A tryptophan on a helix, with arginines and a lysine nearby, marks this site on DNA polymerase III subunit chi from Sphingomonadaceae. The binder is a nanobody, numbered sequentially along its chain rather than by an antibody scheme. All structures and binding outcomes here are computed, not measured.

Target: MARVDFYHLTRDPAPLVLARLAERVLTSGDRLLVVSGERAISETVDAALWAAIPESFLAHMPAGSPLAEQVHEPVILADNLELVGPSAPSIVALADGQWRDEALGFARTLFLFDGSRIDEARAAWRSLSKREGISCHYWKQDDAGRWKEGP

Starting nanobody: QVQLVESGGGLVQAGGSLRLSCAASGNLSNINAVGWYRQTPGSQRELVATIEDANVFGAGNTNYVDSVKGRFTISGDNAKNTVYLQMSSLKPEDTAVYYCNLEKEDEEYDFFINYWGQGTQVTVSS

This is the structural model for those sequences.
Amino acid sequence: MARVDFYHLTRDPAPLVLARLAERVLTSGDRLLVVSGERAISETVDAALWAAIPESFLAHMPAGSPLAEQVHEPVILADNLELVGPSAPSIVALADGQWRDEALGFARTLFLFDGSRIDEARAAWRSLSKREGISCHYWKQDDAGRWKEGP
Amino acid sequence: QVQLVESGGGLVQAGGSLRLSCAASGNLSNINAVGWYRQTPGSQRELVATIEDANVFGAGNTNYVDSVKGRFTISGDNAKNTVYLQMSSLKPEDTAVYYCNLEKEDEEYDFFINYWGQGTQVTVSS
């Protein structure tokens, strides 16, 4: 069963949220593929991984590095979902607010989006939440900044 | 909480007709869509017909999957909170479990909540 977590960014920006999610993923013993179609977003995420968690060694190669060189890194930064095989992480984060059905090949998808992408996220939710074998979860921060799961 | 109770399934010969009913109860505020989906073993559930933008049953835009257009009709009854699927000219490929779906908008999170019935079997013999 594939799991999709919808992270509605209403308070903290995507690079900060992603760095915190990456730490939790690695702490659980998993690896993370981070996907963005925009180099600027990938570079901001790269910087956030170094700055936001300095005591946690989140080993990763610079944004834009070839996927073949990254296959063993704890966090892999890519512009597509073509990483396959036994070396592929089981968890993918979509960091640019663009839904990609190919993400359903992963055990878990972290779909980060803000208000500028809300209509695309609602369309994805509407489609995915009616599919068998997909578990959809919605997350938003409360006034204290804590992530709360929706209904 | 919403509950959906389906009825009207059964065994029918090809060319025959059936009428499915789905009675809704509970908190029926903020309904975005109601409709019918079907599933055969080993496949995903597929859309059959929906009524969208309905504030209550029967006051919205209908949509159909191409394979049932002209043969199936979805309708509603506001007084009974019930949606129907009138199936005509049934074919063996229409054999499936038919599920009622009600989609509500959650006011706090502004996302959709799905409610499903238990399903009713429709079997079309050749």

That tryptophan is the target's W125. The nanobody's CDR3 loop meets it and the helical residues R122, R126 and K130, and also reaches Y138 on a strand and P151 at the chain's end. Each design makes one or two replacements in the current lead, initially the starting nanobody, and is compared with that lead.

## Design 1

Is F111W positive, negative or null for predicted affinity? Positive, most likely, and it becomes the current lead.

The binder's F111, in CDR3, sits among the target's F6, F113, I118, A121, R122, W125 and Y138. Tryptophan keeps all but F6, and its larger ring may fill this mostly hydrophobic pocket better. The gain comes although the binder's Y109 loses a backbone hydrogen bond to Y138 and its D110 loses a salt bridge to R122.

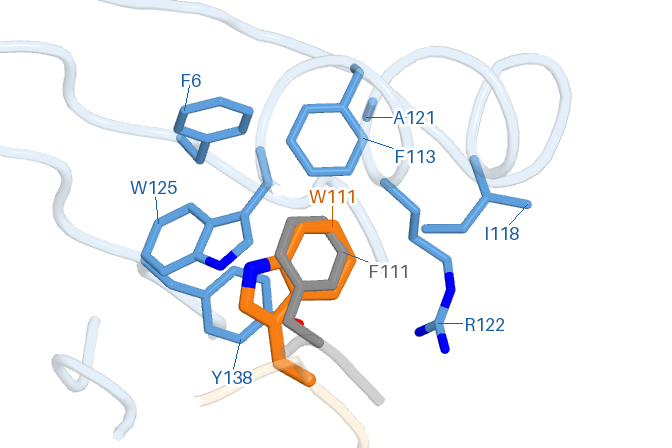
F111W, with the old side chain in gray, the new one in orange and target residues including I118, W125 and Y138 in blue. Dashes in these pictures mark polar contacts in a single prediction; the text follows the consensus of the predictions, so the two can differ.

## Design 2

Is F112W predicted to be affinity-enhancing, affinity-reducing or affinity-neutral? Affinity-neutral, so the lead keeps F112.

Either ring lies against the target's R122, W125 and R126, while the backbone hydrogen-bonds to W125. The extra bulk finds no new partner, and the binder's E103 stops packing against R126. Phenylalanine seems large enough here.

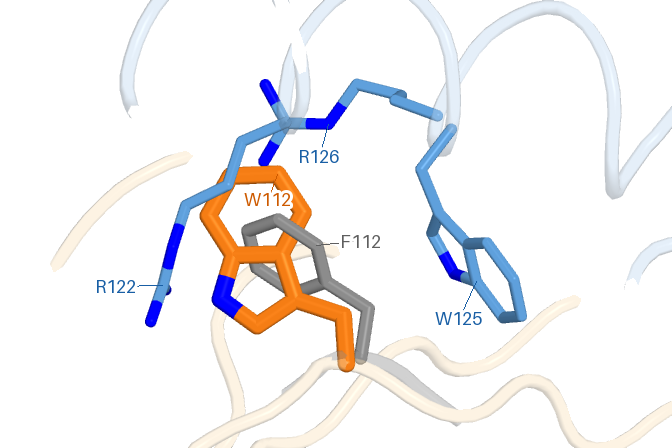
F112W beside the target's R122, W125 and R126.

## Design 3

Imagine the current lead with only Y109F added. How does its predicted affinity compare? It is higher, and this design takes over as lead.

The binder's Y109 rests on the target's Y138, G150 and P151. Phenylalanine keeps these contacts and adds E149. The tyrosine hydroxyl has no evident hydrogen-bond partner, so removing it may let the ring settle more closely.

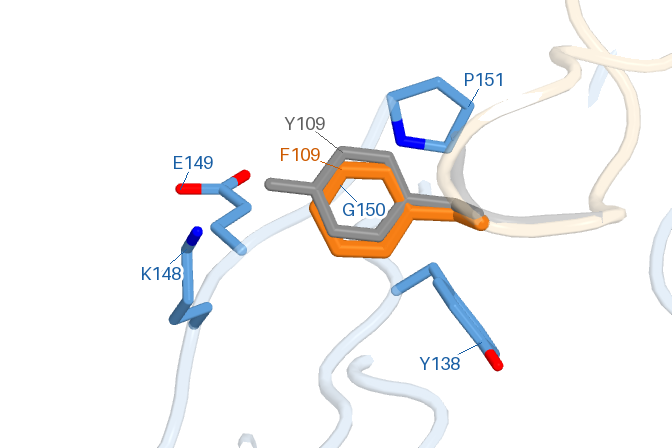
Y109F with the target's Y138, E149, G150 and P151.

## Design 4

How do S29Y and N114D together rate for predicted affinity? Null, most likely, and neither is carried forward.

Position 29, in CDR1, makes no lasting contact with either side chain. In CDR3, N114 hydrogen-bonds to the target's S129 and K130. Aspartate keeps the bond to S129 and forms a salt bridge with K130, but the binder's F112 loses its backbone bond to W125. Gain and loss may cancel.

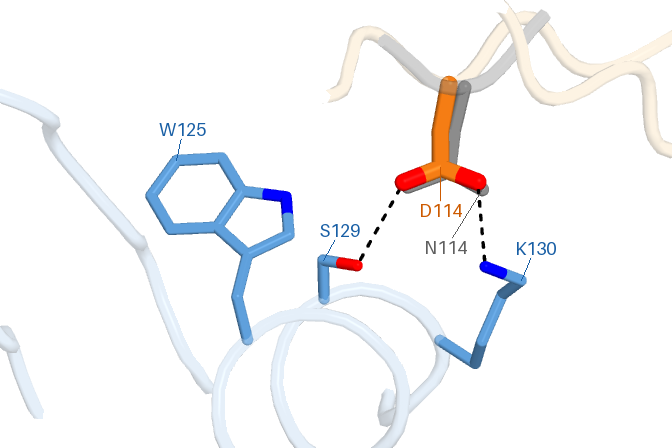
N114D near the target's W125, S129 and K130.

## Design 5

Which category fits D106M with F112D: enhancing, reducing or neutral? Strongly affinity-reducing, by prediction.

The modelled loop rearranges. Binder residue 112 leaves the target's R122, W125 and R126 for P151, while residue 106 moves the opposite way. The binder's E52 and E105 lose their salt bridges to R126 and R122, respectively. A small charged group is probably a poor substitute for the ring at 112, though the two replacements cannot be separated.

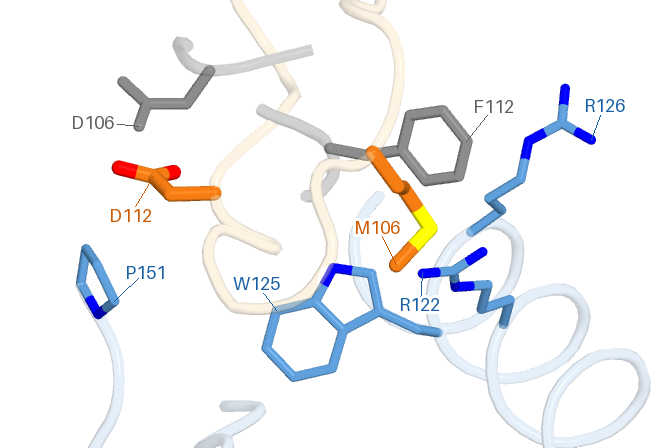
F112D and D106M with the target's R122, W125, R126 and P151, the old binder laid onto the new pose.

## Design 6

Suppose the lead carries F109N and N114D. How does it compare? Its predicted affinity is far lower.

N109 makes a backbone hydrogen bond to the target's Y138 but gives up the ring's packing against Y138, E149, G150 and P151. D114 again pairs with K130, and the binder's F112 again loses its bond to W125. Since N114D was tolerated in design 4, the missing ring is the likelier cause.

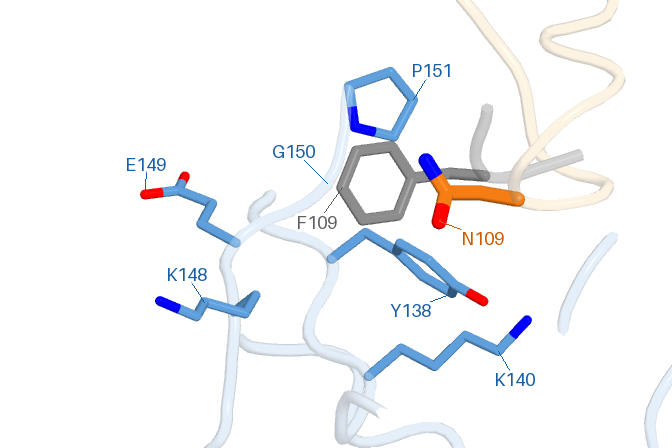
F109N beside the target's Y138, E149, G150 and P151.

## Design 7

Is N114D alone positive, negative or null? Null for predicted affinity, most likely, so N114 stays.

As in design 4, a hydrogen bond to the target's K130 becomes a salt bridge, the S129 bond survives, and the binder's F112 loses its backbone bond to W125. An added charge pair does not automatically help. This result also strengthens the case against F109N in design 6.

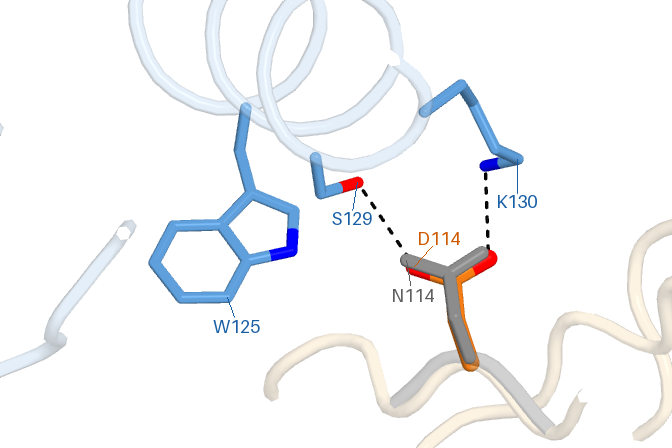
N114D with the target's W125, S129 and K130.

## Design 8

How would you categorise F109D with F112Y? Affinity-reducing in the prediction.

D109 touches only the target's Y138, letting go of E149, G150 and P151. Y112 keeps the phenylalanine's contacts and adds a hydrogen bond to R122. Elsewhere, the binder's Q39 loses its bond to E132, and its W111 trades I118 for F6. Lost packing at 109 is a plausible cause, but neither replacement is tested alone.

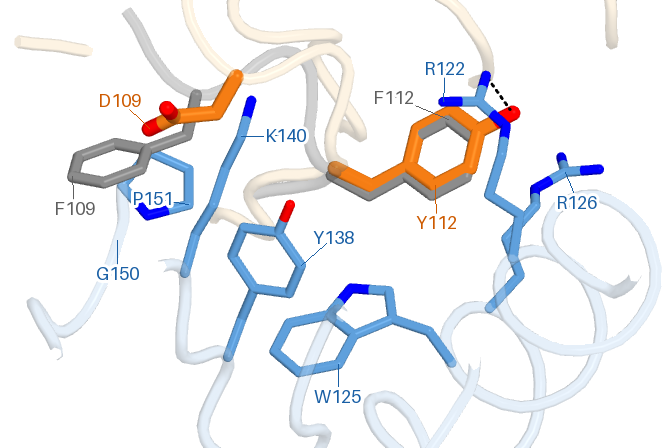
F109D and F112Y with target residues including R122, W125, Y138 and P151.

## Design 9

Picture the lead with E105R and D110P. What happens to its predicted affinity? It falls sharply, and the binder can no longer be placed reliably.

In the lead, both CDR3 residues engage the target's R122, E105 through a salt bridge and D110 through a backbone hydrogen bond. Arginine would bring like charges together, while proline restricts the backbone and lacks an amide hydrogen. Either could be responsible.

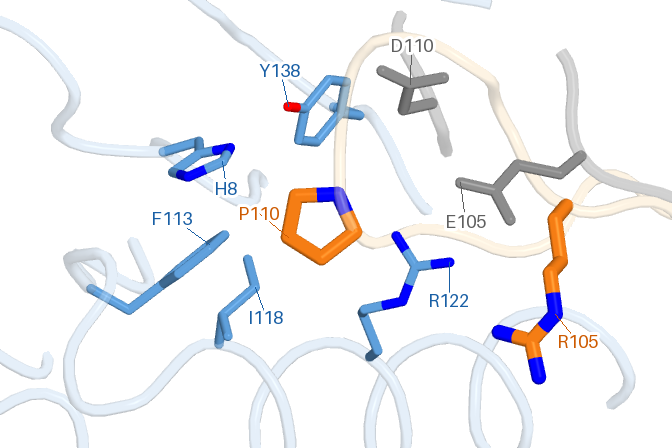
D110P and E105R laid onto the earlier design's pose, near the target's I118, R122 and Y138.

## Design 10

Does W111S rate as positive, negative or null for predicted affinity? Most likely negative, by a wide margin.

Serine still touches the target's W125 and Y138 but loses F113, I118, A121 and R122. A small polar side chain presumably leaves the pocket mostly empty. With design 1, this suggests that the pocket rewards a large aromatic surface.

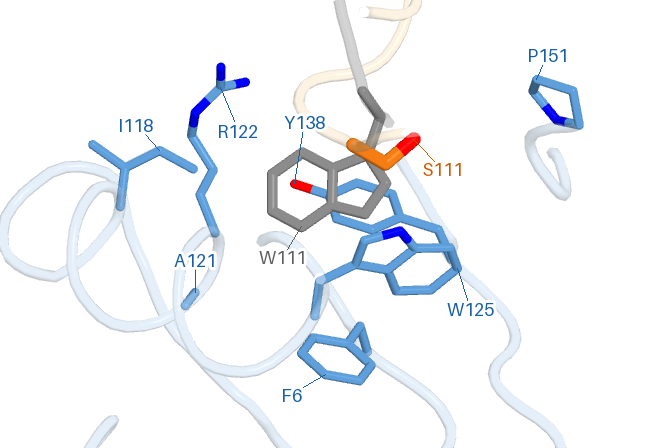
W111S among target residues including I118, A121, W125 and Y138.

## Design 11

Is F112I expected to enhance affinity, reduce it or leave it unchanged? To reduce it.

Isoleucine keeps the contacts with the target's R122, W125 and R126, including the backbone bond, but the binder's D110 loses its backbone bond to R122. Since tryptophan is tolerated here, a flat ring may suit the arginines and W125 better than a branched aliphatic group does.

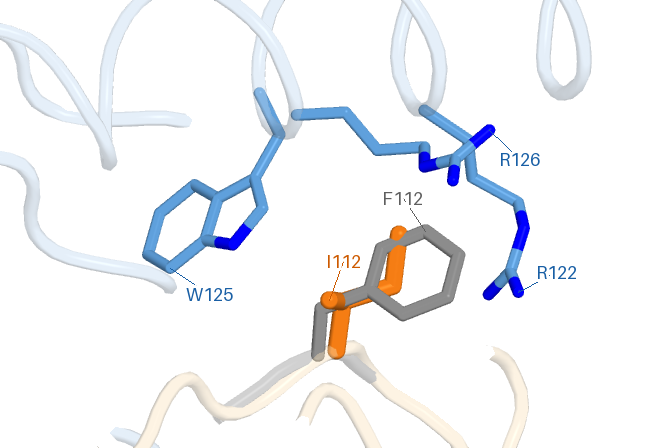
F112I against the target's R122, W125 and R126.

## Design 12

If a binder differs from the lead only by E108I, how does it compare? Its predicted affinity is much lower.

E108, in CDR3, only grazes the target's K148, and isoleucine finds no consistent partner. These contacts do not explain so large a drop. The glutamate may matter through longer-range attraction or the shape of the loop.

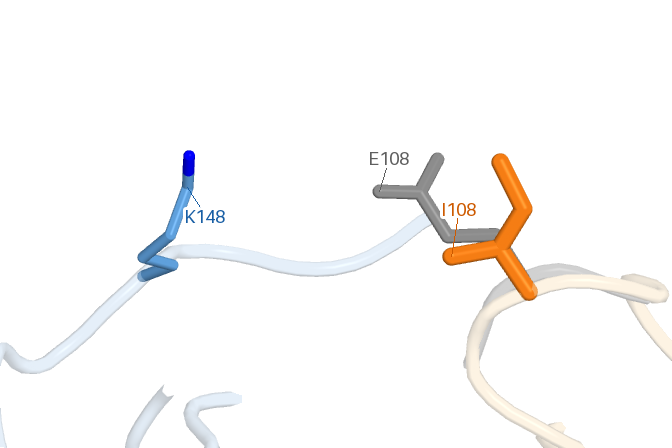
E108I near the target's K148.

## Design 13

What rating does F109L earn: positive, negative or null? Strongly negative for predicted affinity, most likely.

Leucine keeps the target's G150 and P151 but loses Y138 and E149, and the binder's Q39 loses its bond to E132. Hydrophobicity alone seems insufficient, and spanning this patch probably takes a ring. The binder's W111 regains F6, as it does in other unfavorable designs, so that contact is a poor guide.

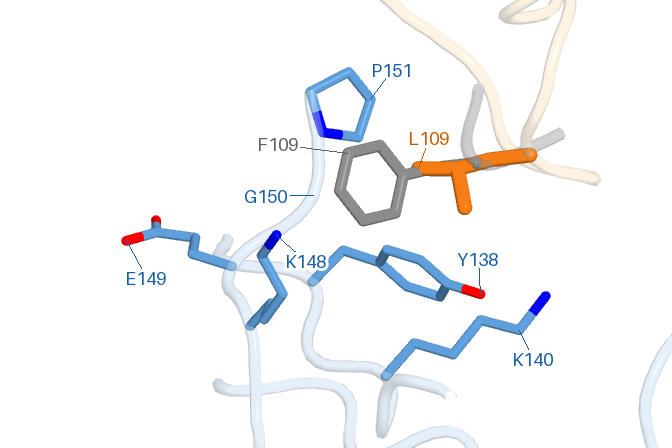
F109L with the target's Y138, E149, G150 and P151.

## Design 14

Are E52L and N114S together enhancing, reducing or neutral? They are predicted to reduce affinity greatly, and the binder's position becomes uncertain.

In the lead, E52 in CDR2 forms a salt bridge with the target's R126, and N114 bonds to S129 and K130. Leucine cannot pair with a charge, and serine may be too short to reach both partners. The share of each replacement is unknown.

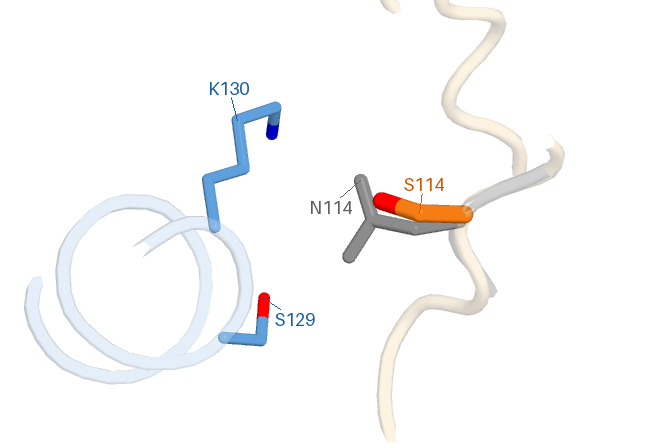
N114S laid onto the earlier design's pose, by the target's S129 and K130.

## Design 15

Imagine changing only E103Q. How does predicted affinity compare with the lead's? It is far lower, and no dependable binding arrangement emerges.

E103, in CDR3, lies against the target's R126 and forms salt bridges with both R126 and K130. Glutamine has nearly the same shape but no charge, which points to the negative charge as what this basic patch needs.

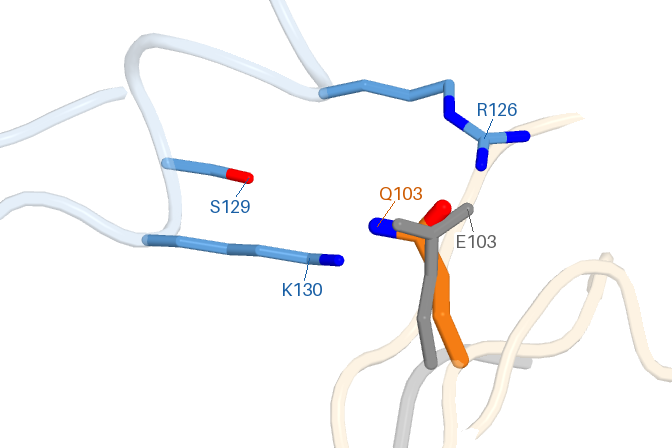
E103Q by the target's R126, S129 and K130.

## Design 16

How does E103Q rate when joined by N114H? Most likely very negative for predicted affinity, again without a trustworthy placement.

The binder loses the charge that pairs with the target's R126 and K130, along with the asparagine that bonds to S129 and K130. E103Q alone does comparable damage, so histidine offers no rescue and its own effect stays hidden.

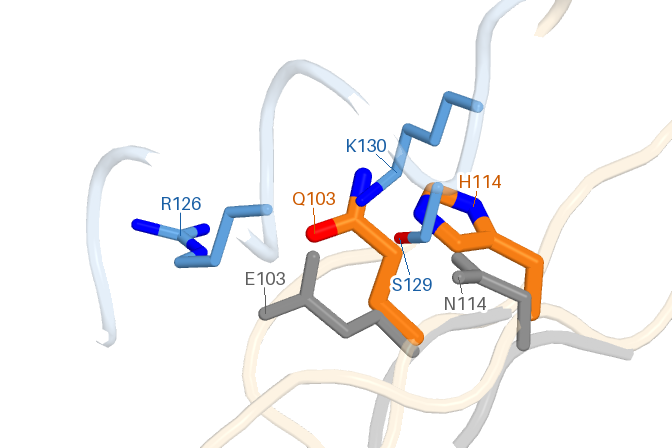
N114H and E103Q laid onto the earlier design's pose, with the target's R126, S129 and K130.

## Design 17

Which category fits N32T with I113V? Affinity-enhancing, by prediction, and both enter the current lead.

In CDR1, N32 has no regular contact, whereas threonine just brushes the target's R126. In CDR3, the binder's V113 rests on P151 as isoleucine did. The binder's E52 loses its salt bridge to R126, so that bridge appears dispensable here. The contacts do not explain the gain, and neither replacement can be credited alone.

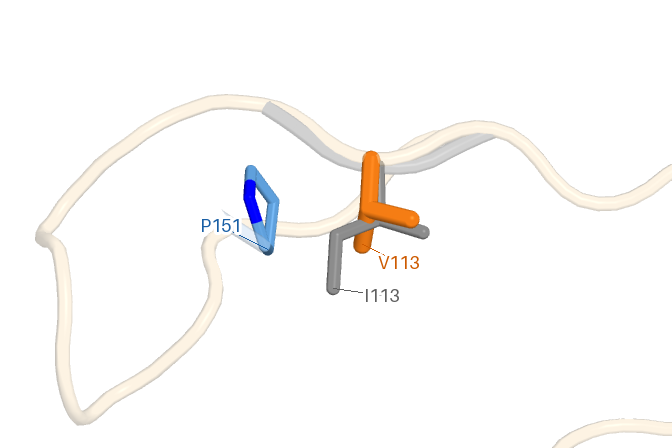
I113V beside the target's P151.

## What the target wants

Design 17 is the best overall, carrying N32T, Y109F, F111W and I113V. Its interface is modelled with confidence, and its predicted binding is far stronger than the starting nanobody's.

Final nanobody: QVQLVESGGGLVQAGGSLRLSCAASGNLSNITAVGWYRQTPGSQRELVATIEDANVFGAGNTNYVDSVKGRFTISGDNAKNTVYLQMSSLKPEDTAVYYCNLEKEDEEFDWFVNYWGQGTQVTVSS

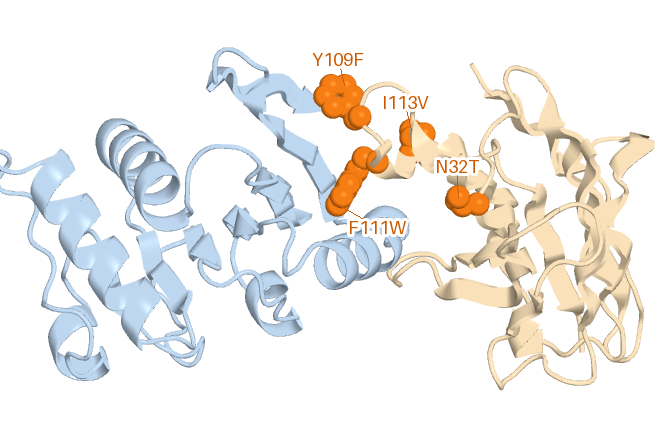
The final complex, with the target in pale blue, the binder in pale orange and the side chains that differ from the start as orange spheres.

The predictions favor an aromatic core in CDR3. Binder position 111 does best with tryptophan, in the pocket lined by the target's F113, I118, A121, R122, W125 and Y138. Position 109 favors phenylalanine, spanning Y138 and E149 to P151. Position 112 takes phenylalanine or tryptophan against R122, W125 and R126.

Around this core, they favor acidic side chains facing the target's basic ones. The clearest case is the binder's E103, paired with R126 and K130. E108, which forms a salt bridge with K148 in the final model, is also worth keeping, as are E105 and D110 by R122, though those two are only changed together. Position 114 accepts asparagine or aspartate beside S129 and K130.

The predictions argue against swapping the rings for small polar or aliphatic side chains, neutralising E103, or making position 108 hydrophobic.